The surface that this binder covered on its target, a periplasmic heavy metal sensor from Corynebacterium yudongzhengii, was mostly helical. It ran from an acidic loop, across a patch of aromatic and small nonpolar side chains, to a region rich in arginine. The binder was a 75-residue minibinder, edited one position at a time. All structures and binding outcomes described here were computed rather than measured.

Target sequence: MVLAAALVGITVLVMHRPDRDQQLAALRTSIELSADEIREVLDEYERFALGEDAESIADRTLRRPALLNDDSPDEDIARFHFEAATARRFLHRLPARTADPGLTAAQLENLLSVTDGRALCLREAWVAARRAGRRLGP

Starting binder sequence: MMSRLERIAFYRWQIRKVLRRLAATPPGSPERAELERQLAALQERLAAALASPPDPPGADSEWDAEDLSEFLRPV

Predicted structure:
């Protein structure tokens, strides 16, 4: 009686460890937060390219018009446009990837790592492209 | 830092853009000579990327290969 109750108690305690569903949900949330960083960079470019406020117009016409050119011979500007196009495709596919109920925690961790890497690369490419656009001028 | 796969995809993407511009540019124009110089430089960079060692196993994910696949087709 006592030994059997103790073994059941230990088994129940071990099985009460954090739910795997909570682990997977936390990973999916982390991926979405990292994807928001990608969207932030794309939104910054969109405000530069399409914003109708005086600062956006002045920036794209007087300060950095070269930054608009996705055919630029400048490698930093070209790389940004490539990374942005790649990031848009990644974001388009991401909901289906994260919603797949068959993904393991390891697969979601890898997807998070890929998402973080794209966010960093896109941000770095954006900073470099803006610097190149300023250098090149009108 | 771009991986080997990303560099190949990037240079092929740029080459396709230059080739489209060349098809639209009359022979003998000054624009064509500049585009031909750009093409030659990109072809040299692509050849260097293709000759570089493959990335370590597990460095690229299936996700990257899928996302880049459209750009990885030979020109």
């Amino acid at each position: 009686m006592v030994l059997a109750a103790a073994l059941v108690g230990i088994t129940v305690l071990v099985m009460h460890r954090p739910d795997r569903d909570q682990q997977l949900a936390a990973l999916r949330t982390s991926i979405e937060l990292s994807a928001d960083e990608i969207r932030e960079v794309l939104d910054e470019y969109e405000r530069f390219a399409l914003g109708e406020d005086a600062e956006s117009i002045a920036d794209r016409t007087l300060r950095r018009p070269a930054l608009l050119n996705d055919d630029s011979p400048d490698e930093d500007i070209a790389r940004f446009h490539f990374e942005a196009a790649t990031a848009r495709r990644f974001l388009h596919r991401l909901p289906a990837r994260t919603a797949d109920p068959g993904l393991t925690a390891a697969q979601l961790e890898n997807l998070l790592s890929v998402t973080d890497g794209r966010a960093l690369c896109l941000r770095e490419a954006w900073v470099a492209a803006r610097r190149a656009g300023r250098r090149l001028g009108p | 830092m771009m991986s080997r796969l990303e560099r190949i995809a990037f240079y092929r993407w740029q080459i396709r853009k230059v080739l489209r511009r060349l098809a639209a540019t009359p022979p003998g124009s000054p624009e064509r000579a500049e585009l031909e110089r750009q093409l030659a430089a990109l072809q040299e960079r692509l050849a260097a990327a293709l000759a570089s060692p493959p990335d370590p196993p597990g460095a690229d994910s299936e996700w990257d290969a899928e996302d880049l696949s459209e750009f990885l087709r030979p020109v």

In the starting model, the binder's first helix laid A9, F10 and W13 against the target helix that carries F82. Basic side chains from the binder's first and second helices paired with target D71 and E75, while acidic ones from its third helix met target R93, R97 and R118. Each round was judged against the running best, which at first was this starting design.

## Round 1: A9I

In the model, A9I rendered the binder less sticky toward the target. Binder A9, in the first helix, had rested against target F82. Isoleucine is bulkier and branches close to the backbone, so it may have crowded that ring. The variant could not be placed reliably on the target, which left this explanation unchecked. Alanine stayed.

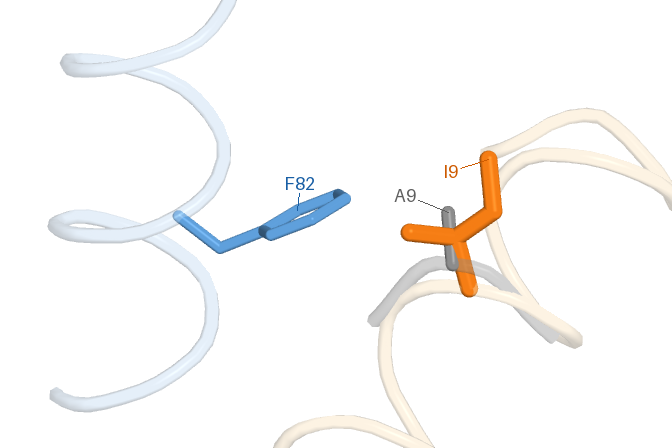
A9I beside target F82, with the old side chain in gray, the new one in orange and the target in blue. Only one of the repeated predictions is pictured each time, with dashes for its possible hydrogen bonds; the discussion ignores those that don't recur across predictions.

## Round 2: R45E

With R45E included, the binder was predicted to underperform the running best. Binder R45, in the second helix, had formed a salt bridge with target E75, whereas the glutamate found no lasting partner. Reversing the charge probably replaced an attraction with some repulsion, and the edit was dropped.

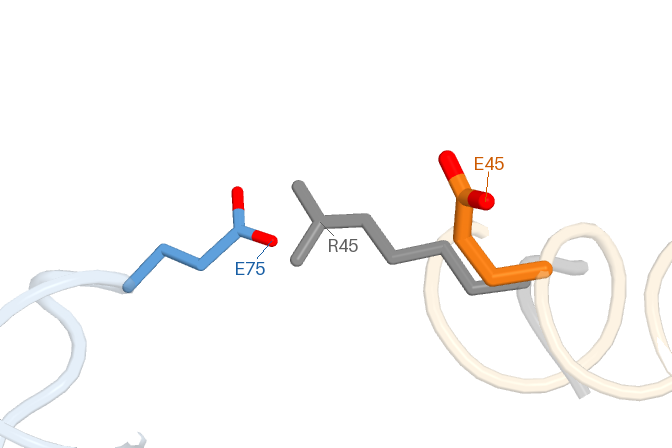
R45E shown with target E75.

## Round 3: F10V

Benchmarked against the running best, the F10V variant ranked lower for predicted binding. From the first helix, binder F10 had spread its ring over target E75, A78, R79 and F82. No dependable bound arrangement emerged for the variant, but valine was plausibly too short to cover the same patch. Phenylalanine was retained.

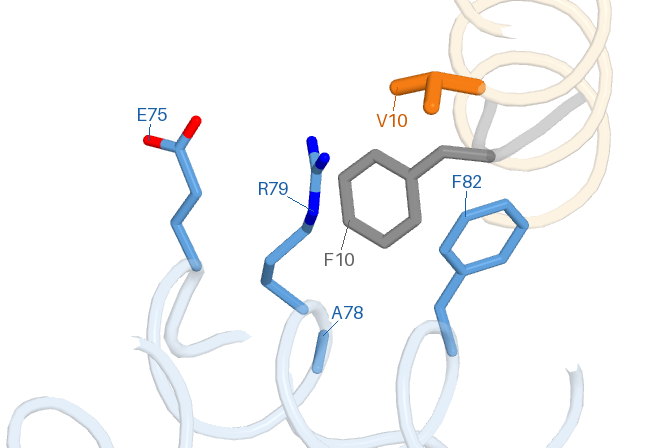
F10V with target E75, A78, R79 and F82.

## Round 4: D67E

By the prediction, D67E likely left complex formation about as favorable as before. Binder D67, in the third helix, had touched target F90 and formed salt bridges with target R93, R97 and R118.

The longer glutamate kept the F90 contact and the bridges to R93 and R97. It also hydrogen-bonded to the F90 backbone and lay against R93 and R118, though it no longer bridged to R118. These gains and losses apparently balanced, and the edit was not adopted.

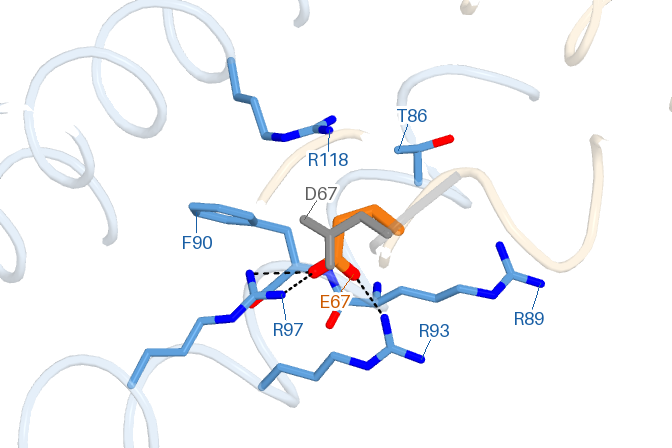
D67E among target residues including F90, R93, R97 and R118.

## Round 5: R21Q

The computed verdict on R21Q was that it seemed to help binding. Binder R21, in the first helix, had formed a salt bridge with D71 in the target's acidic loop, and the glutamine only grazed that residue. The contacts did not explain the gain, although exposed salt bridges often contribute little, because pairing costs both partners hydration and mobility. R21Q was carried forward in the new running best.

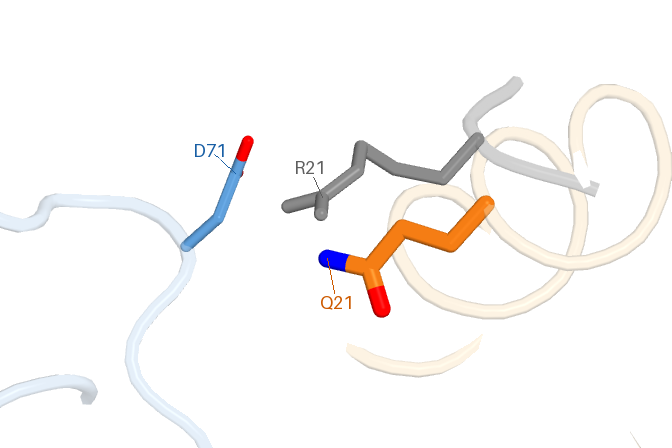
R21Q near target D71.

## Round 6: W63P

W63P made the modelled binder far less sticky toward the target. In the running best, W63 of the third helix lay against target R97 and L111 and hydrogen-bonded to target N110. The proline variant had no trustworthy placement. Proline removes the large indole ring and also lacks the backbone hydrogen-bond donor that helices use, so lost packing, a distorted helix or both could have been responsible. Tryptophan stayed.

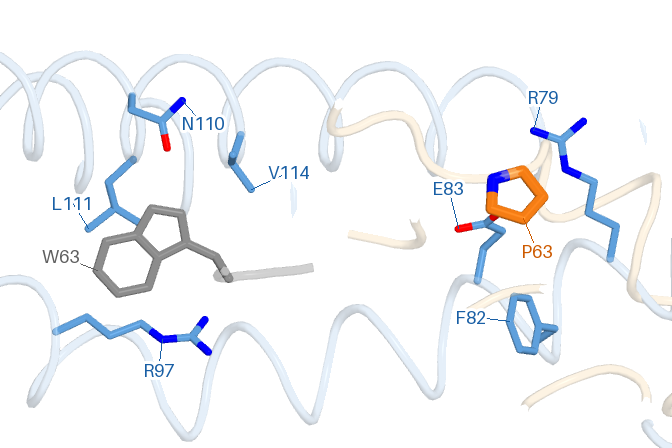
W63P laid onto the earlier design's pose, with target residues including R97, N110, L111 and V114.

## Round 7: Q21L

As long as it carried Q21L, the binder was expected to fall short of the running best. The glutamine's faint contact with target D71 disappeared, leucine made no stable contact of its own, and binder W13 lost its packing against target A78. A nonpolar side chain probably had nothing to gain beside this charged loop. Glutamine remained at binder position 21.

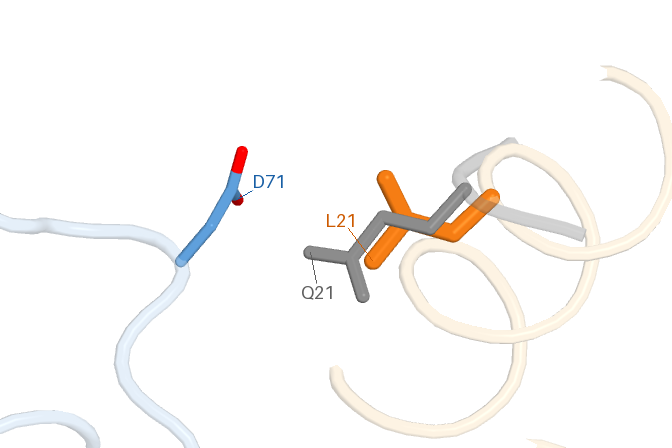
Q21L shown with target D71.

## Round 8: Q14R

Set against the running best, the Q14R variant ranked higher for computed binding. Binder Q14, in the first helix, had only brushed target A78. Arginine packed against A78, formed a salt bridge with target E75 and hydrogen-bonded to the backbone of target P73. Elsewhere, binder K17 gained contact with target D70, and binder L68 with target T86.

Arginine seemed to suit this site along its whole length, with a stem for nonpolar packing and a charged tip for the nearby oxygen atoms. Q14R joined R21Q in the running best.

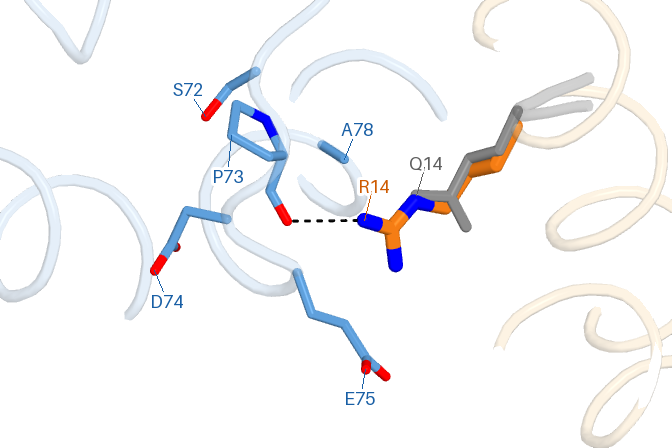
Q14R with target S72, P73, D74, E75 and A78.

## Round 9: A65L

According to the calculation, A65L likely left complex formation unaffected. Neither alanine nor leucine at this third-helix position held any consistent contact with the target, so the added nonpolar surface presumably went unused. The contact between binder L68 and target T86 lapsed without an evident cost. The running best was unchanged.

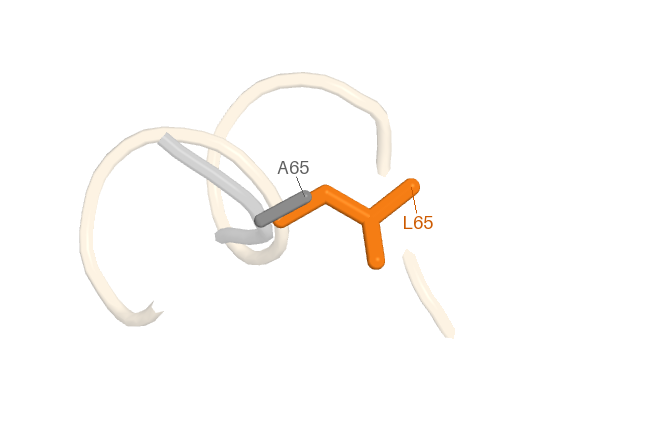
A65L, with no target residue close enough to be drawn.

## Round 10: W13F

The prediction for W13F was that it seemed to hurt binding. Binder W13, in the first helix, had spanned target A78, H81 and F82, while phenylalanine reached only F82. Binder L68 shifted from target T86 to F82, and binder E66 stopped packing against target R93. An aromatic ring alone was apparently not enough where the broader indole had fitted, and tryptophan was kept.

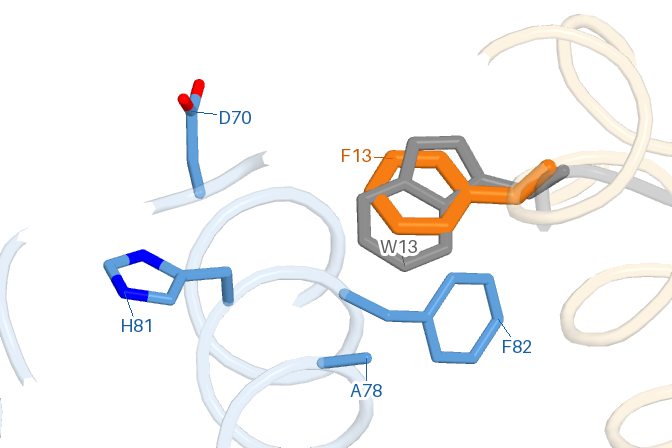
W13F with target D70, A78, H81 and F82.

## Round 11: E6D

As modelled, E6D left the binder less sticky toward the target. Both acids at this first-helix position formed a salt bridge with target R118, and both sat near the like charge of target E83. The contacts therefore gave no explanation, though the shorter aspartate may have paired with poorer geometry. The edit was discarded.

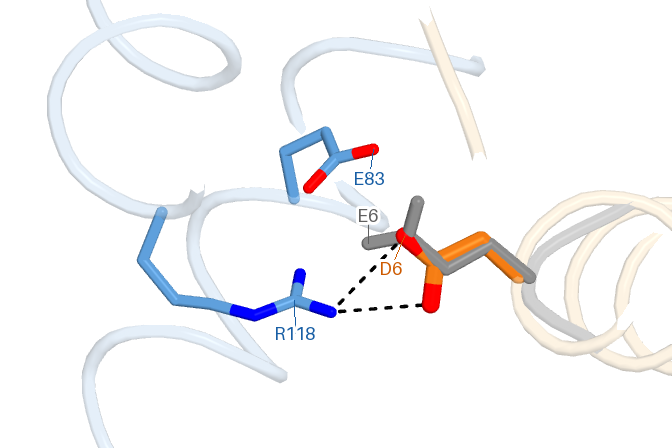
E6D with target E83 and R118.

## Round 12: K17Q

With K17Q in place, the binder was predicted to trail the running best by a wide margin. Binder K17, in the first helix, had packed against target D70 and D71 and formed salt bridges with them. Glutamine offered hydrogen bonds instead, to the D70 backbone and to D71.

Other contacts also fell away, including binder F10 against target E75, the bond from binder R14 to the target P73 backbone, and binder E66 packing against target R93. Neutral hydrogen bonds seemed a poor substitute for a positive charge at this point on the acidic loop. Lysine stayed.

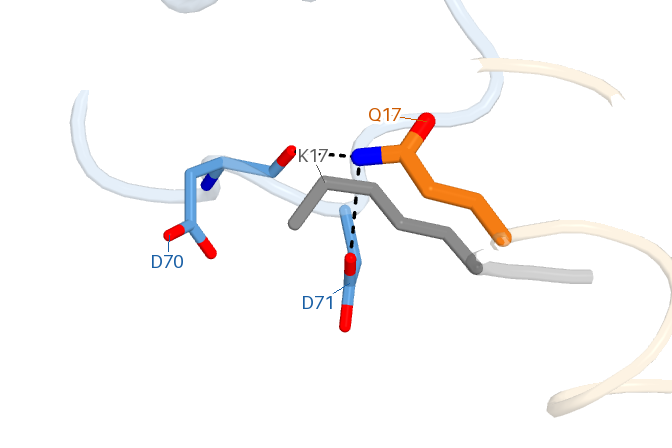
K17Q beside target D70 and D71.

## Round 13: F71V

Compared with the running best, the F71V variant ranked lower for predicted binding. Binder F71, in the third helix, had leaned on target F82. Valine merely skimmed target F82 and R89, and binder L68 lost touch with target T86. The edit probably gave up packing without supplying another interaction in return, and it was not kept.

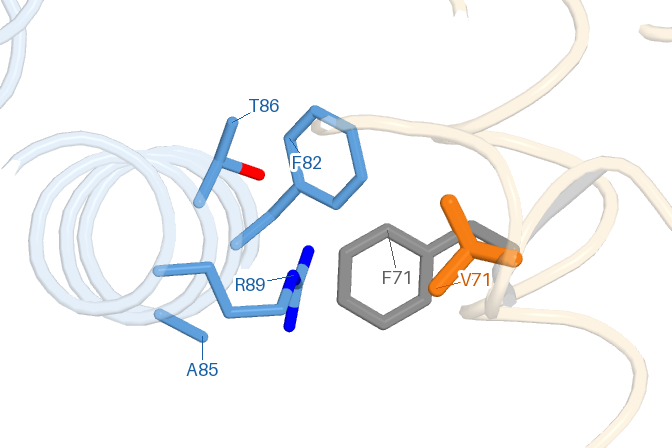
F71V with target F82, A85, T86 and R89.

## Round 14: M2N

M2N likely disfavored complex formation, going by the model. Binder M2, in the loop before the first helix, had lain against target R79, whereas asparagine made no persistent contact. Arginine offers a packing surface as well as a charge, and the short, polar asparagine seemed less able than methionine to use it. The edit was set aside.

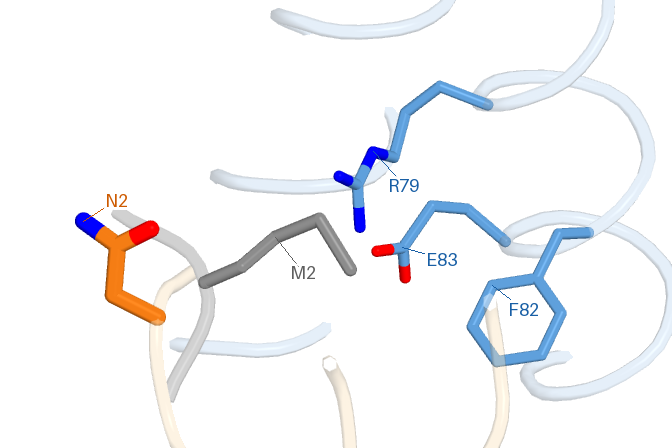
M2N near target R79, F82 and E83.

## Round 15: M2Y

The computed reading of M2Y was that it seemed not to matter for binding. Tyrosine preserved the packing against target R79 and extended it to target E83 and C121. Meanwhile, target R118 switched its salt bridge from binder E6 to binder D67. Another large side chain could apparently stand in for methionine, but the wider contact brought no clear benefit, so methionine stayed.

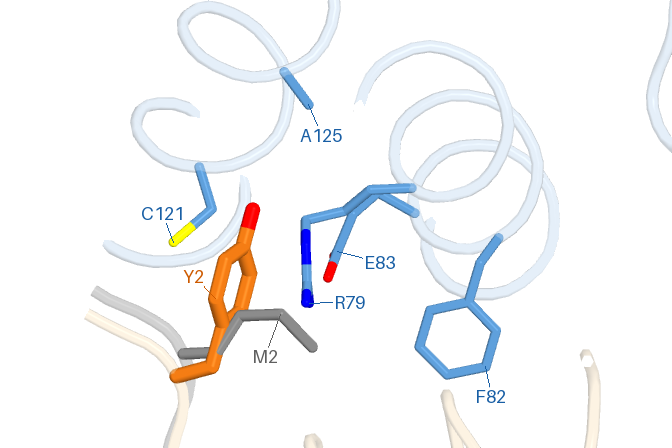
M2Y with target R79, F82, E83, C121 and A125.

## Round 16: M2E

In the prediction, M2E rendered the binder less sticky toward the target. Glutamate replaced methionine's packing against target R79 with a salt bridge. Packing was also lost between binder E66 and target R93, and between binder L68 and target T86. Taken with the asparagine and tyrosine results, this suggested that binder position 2 was better served by a large packing surface than by a complementary charge. The running best stood.

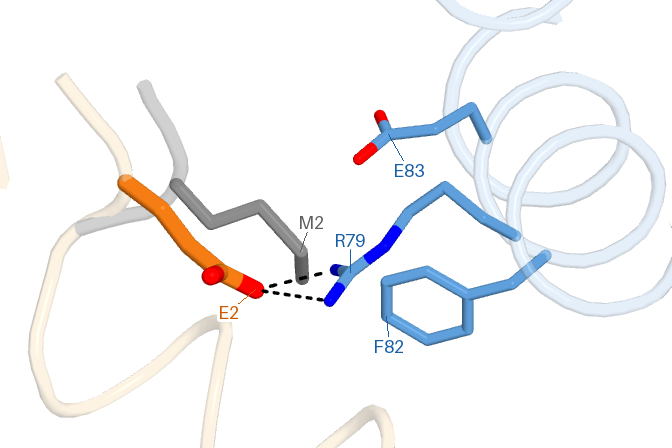
M2E with target R79, F82 and E83.

## Round 17: F10Y

With F10Y included, the binder was expected to track the running best closely. Tyrosine still packed against target E75, R79 and F82, and it added a hydrogen bond to E75. It gave up the contact with target A78, and binder R14 lost its bond to the target P73 backbone. Unlike valine, tyrosine preserved the aromatic ring, which was probably what this site needed. The edit was not carried forward.

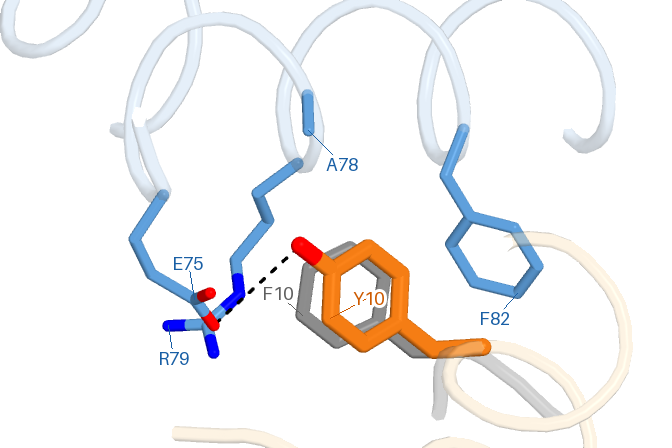
F10Y among target E75, A78, R79 and F82.

## Round 18: L68G

Benchmarked against the running best, the L68G variant ranked far lower for modelled binding. Binder L68, in the third helix, had rested on target T86, and glycine held no such contact. Binder W63 gained packing against target L103 and N110, but binder K17 and E66 lost theirs against target D70 and R93, respectively.

The T86 contact alone was an unlikely cause, since it had lapsed harmlessly with A65L. Glycine favors helices poorly and may have loosened the segment that presents several interface side chains. Leucine was retained.

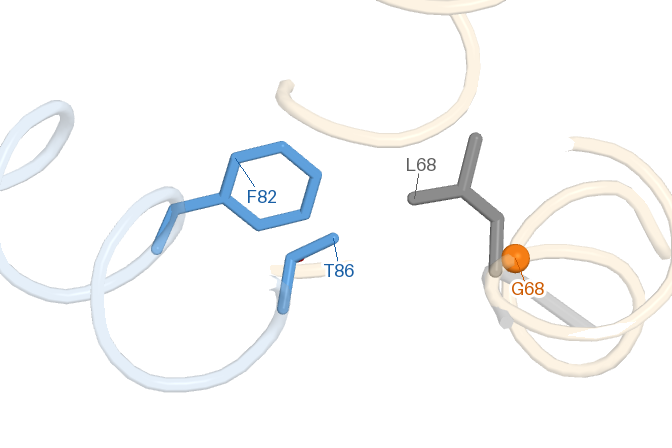
L68G with target F82 and T86.

## Round 19: F71D

F71D likely favored complex formation, according to the calculation. Like the phenylalanine before it, the binder's new aspartate packed against target F82, and it also formed a salt bridge with target R89. Where valine had weakened the packing and added little, aspartate kept contact and matched a neighboring charge, which plausibly explained the difference. F71D was carried forward.

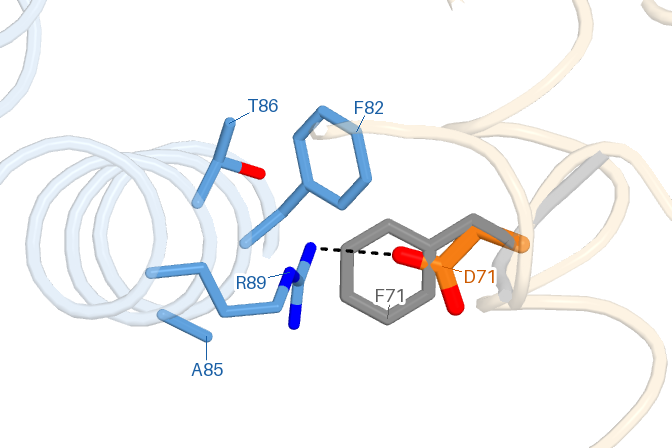
F71D with target F82, A85, T86 and R89.

## The resulting design

The overall best design was Q14R/R21Q/F71D. Its predicted binding was far better than that of the starting design, and its interface was modelled with confidence.

Final binder sequence: MMSRLERIAFYRWRIRKVLRQLAATPPGSPERAELERQLAALQERLAAALASPPDPPGADSEWDAEDLSEDLRPV

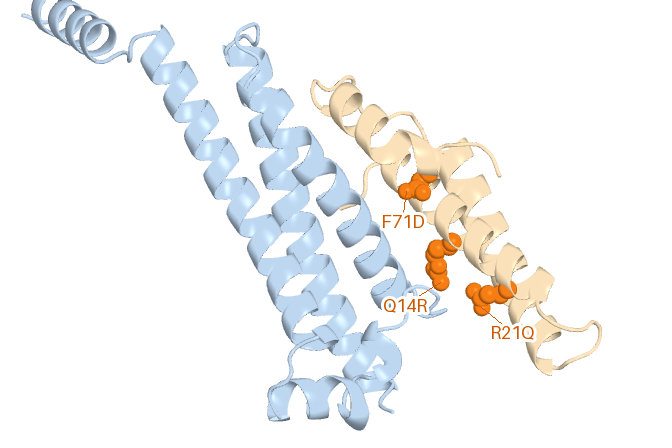
The whole final complex, with the target in pale blue, the binder in pale orange and the side chains of Q14R/R21Q/F71D as orange spheres.

## What this target wants from a binder

Around target A78, H81 and F82, the predictions favored close-fitting nonpolar side chains from the binder's first helix: a small alanine at 9, phenylalanine or tyrosine at 10, and tryptophan at 13. Binder position 2 did best with methionine or tyrosine to cover target R79. Toward target D70, D71 and E75, they favored positive charges at binder positions 14, 17 and 45, with an especially large penalty for replacing K17 with glutamine. At binder position 21, however, neutral glutamine was preferred to arginine or leucine.

On the arginine-rich side, the predictions favored an aspartate at binder position 71 to meet target R89, and glutamate over aspartate at binder position 6. Either acid served at binder position 67. Binder W63 and L68 both appeared important to the third helix's part in the interface.

The predictions argued against proline or glycine at those two positions, smaller replacements for binder F10 and W13, a bulky branched residue at binder position 9, and an acid at binder position 45. They also showed no automatic reward for a salt bridge: added ones accompanied gains where packing was kept or extended, and a loss where packing was given up.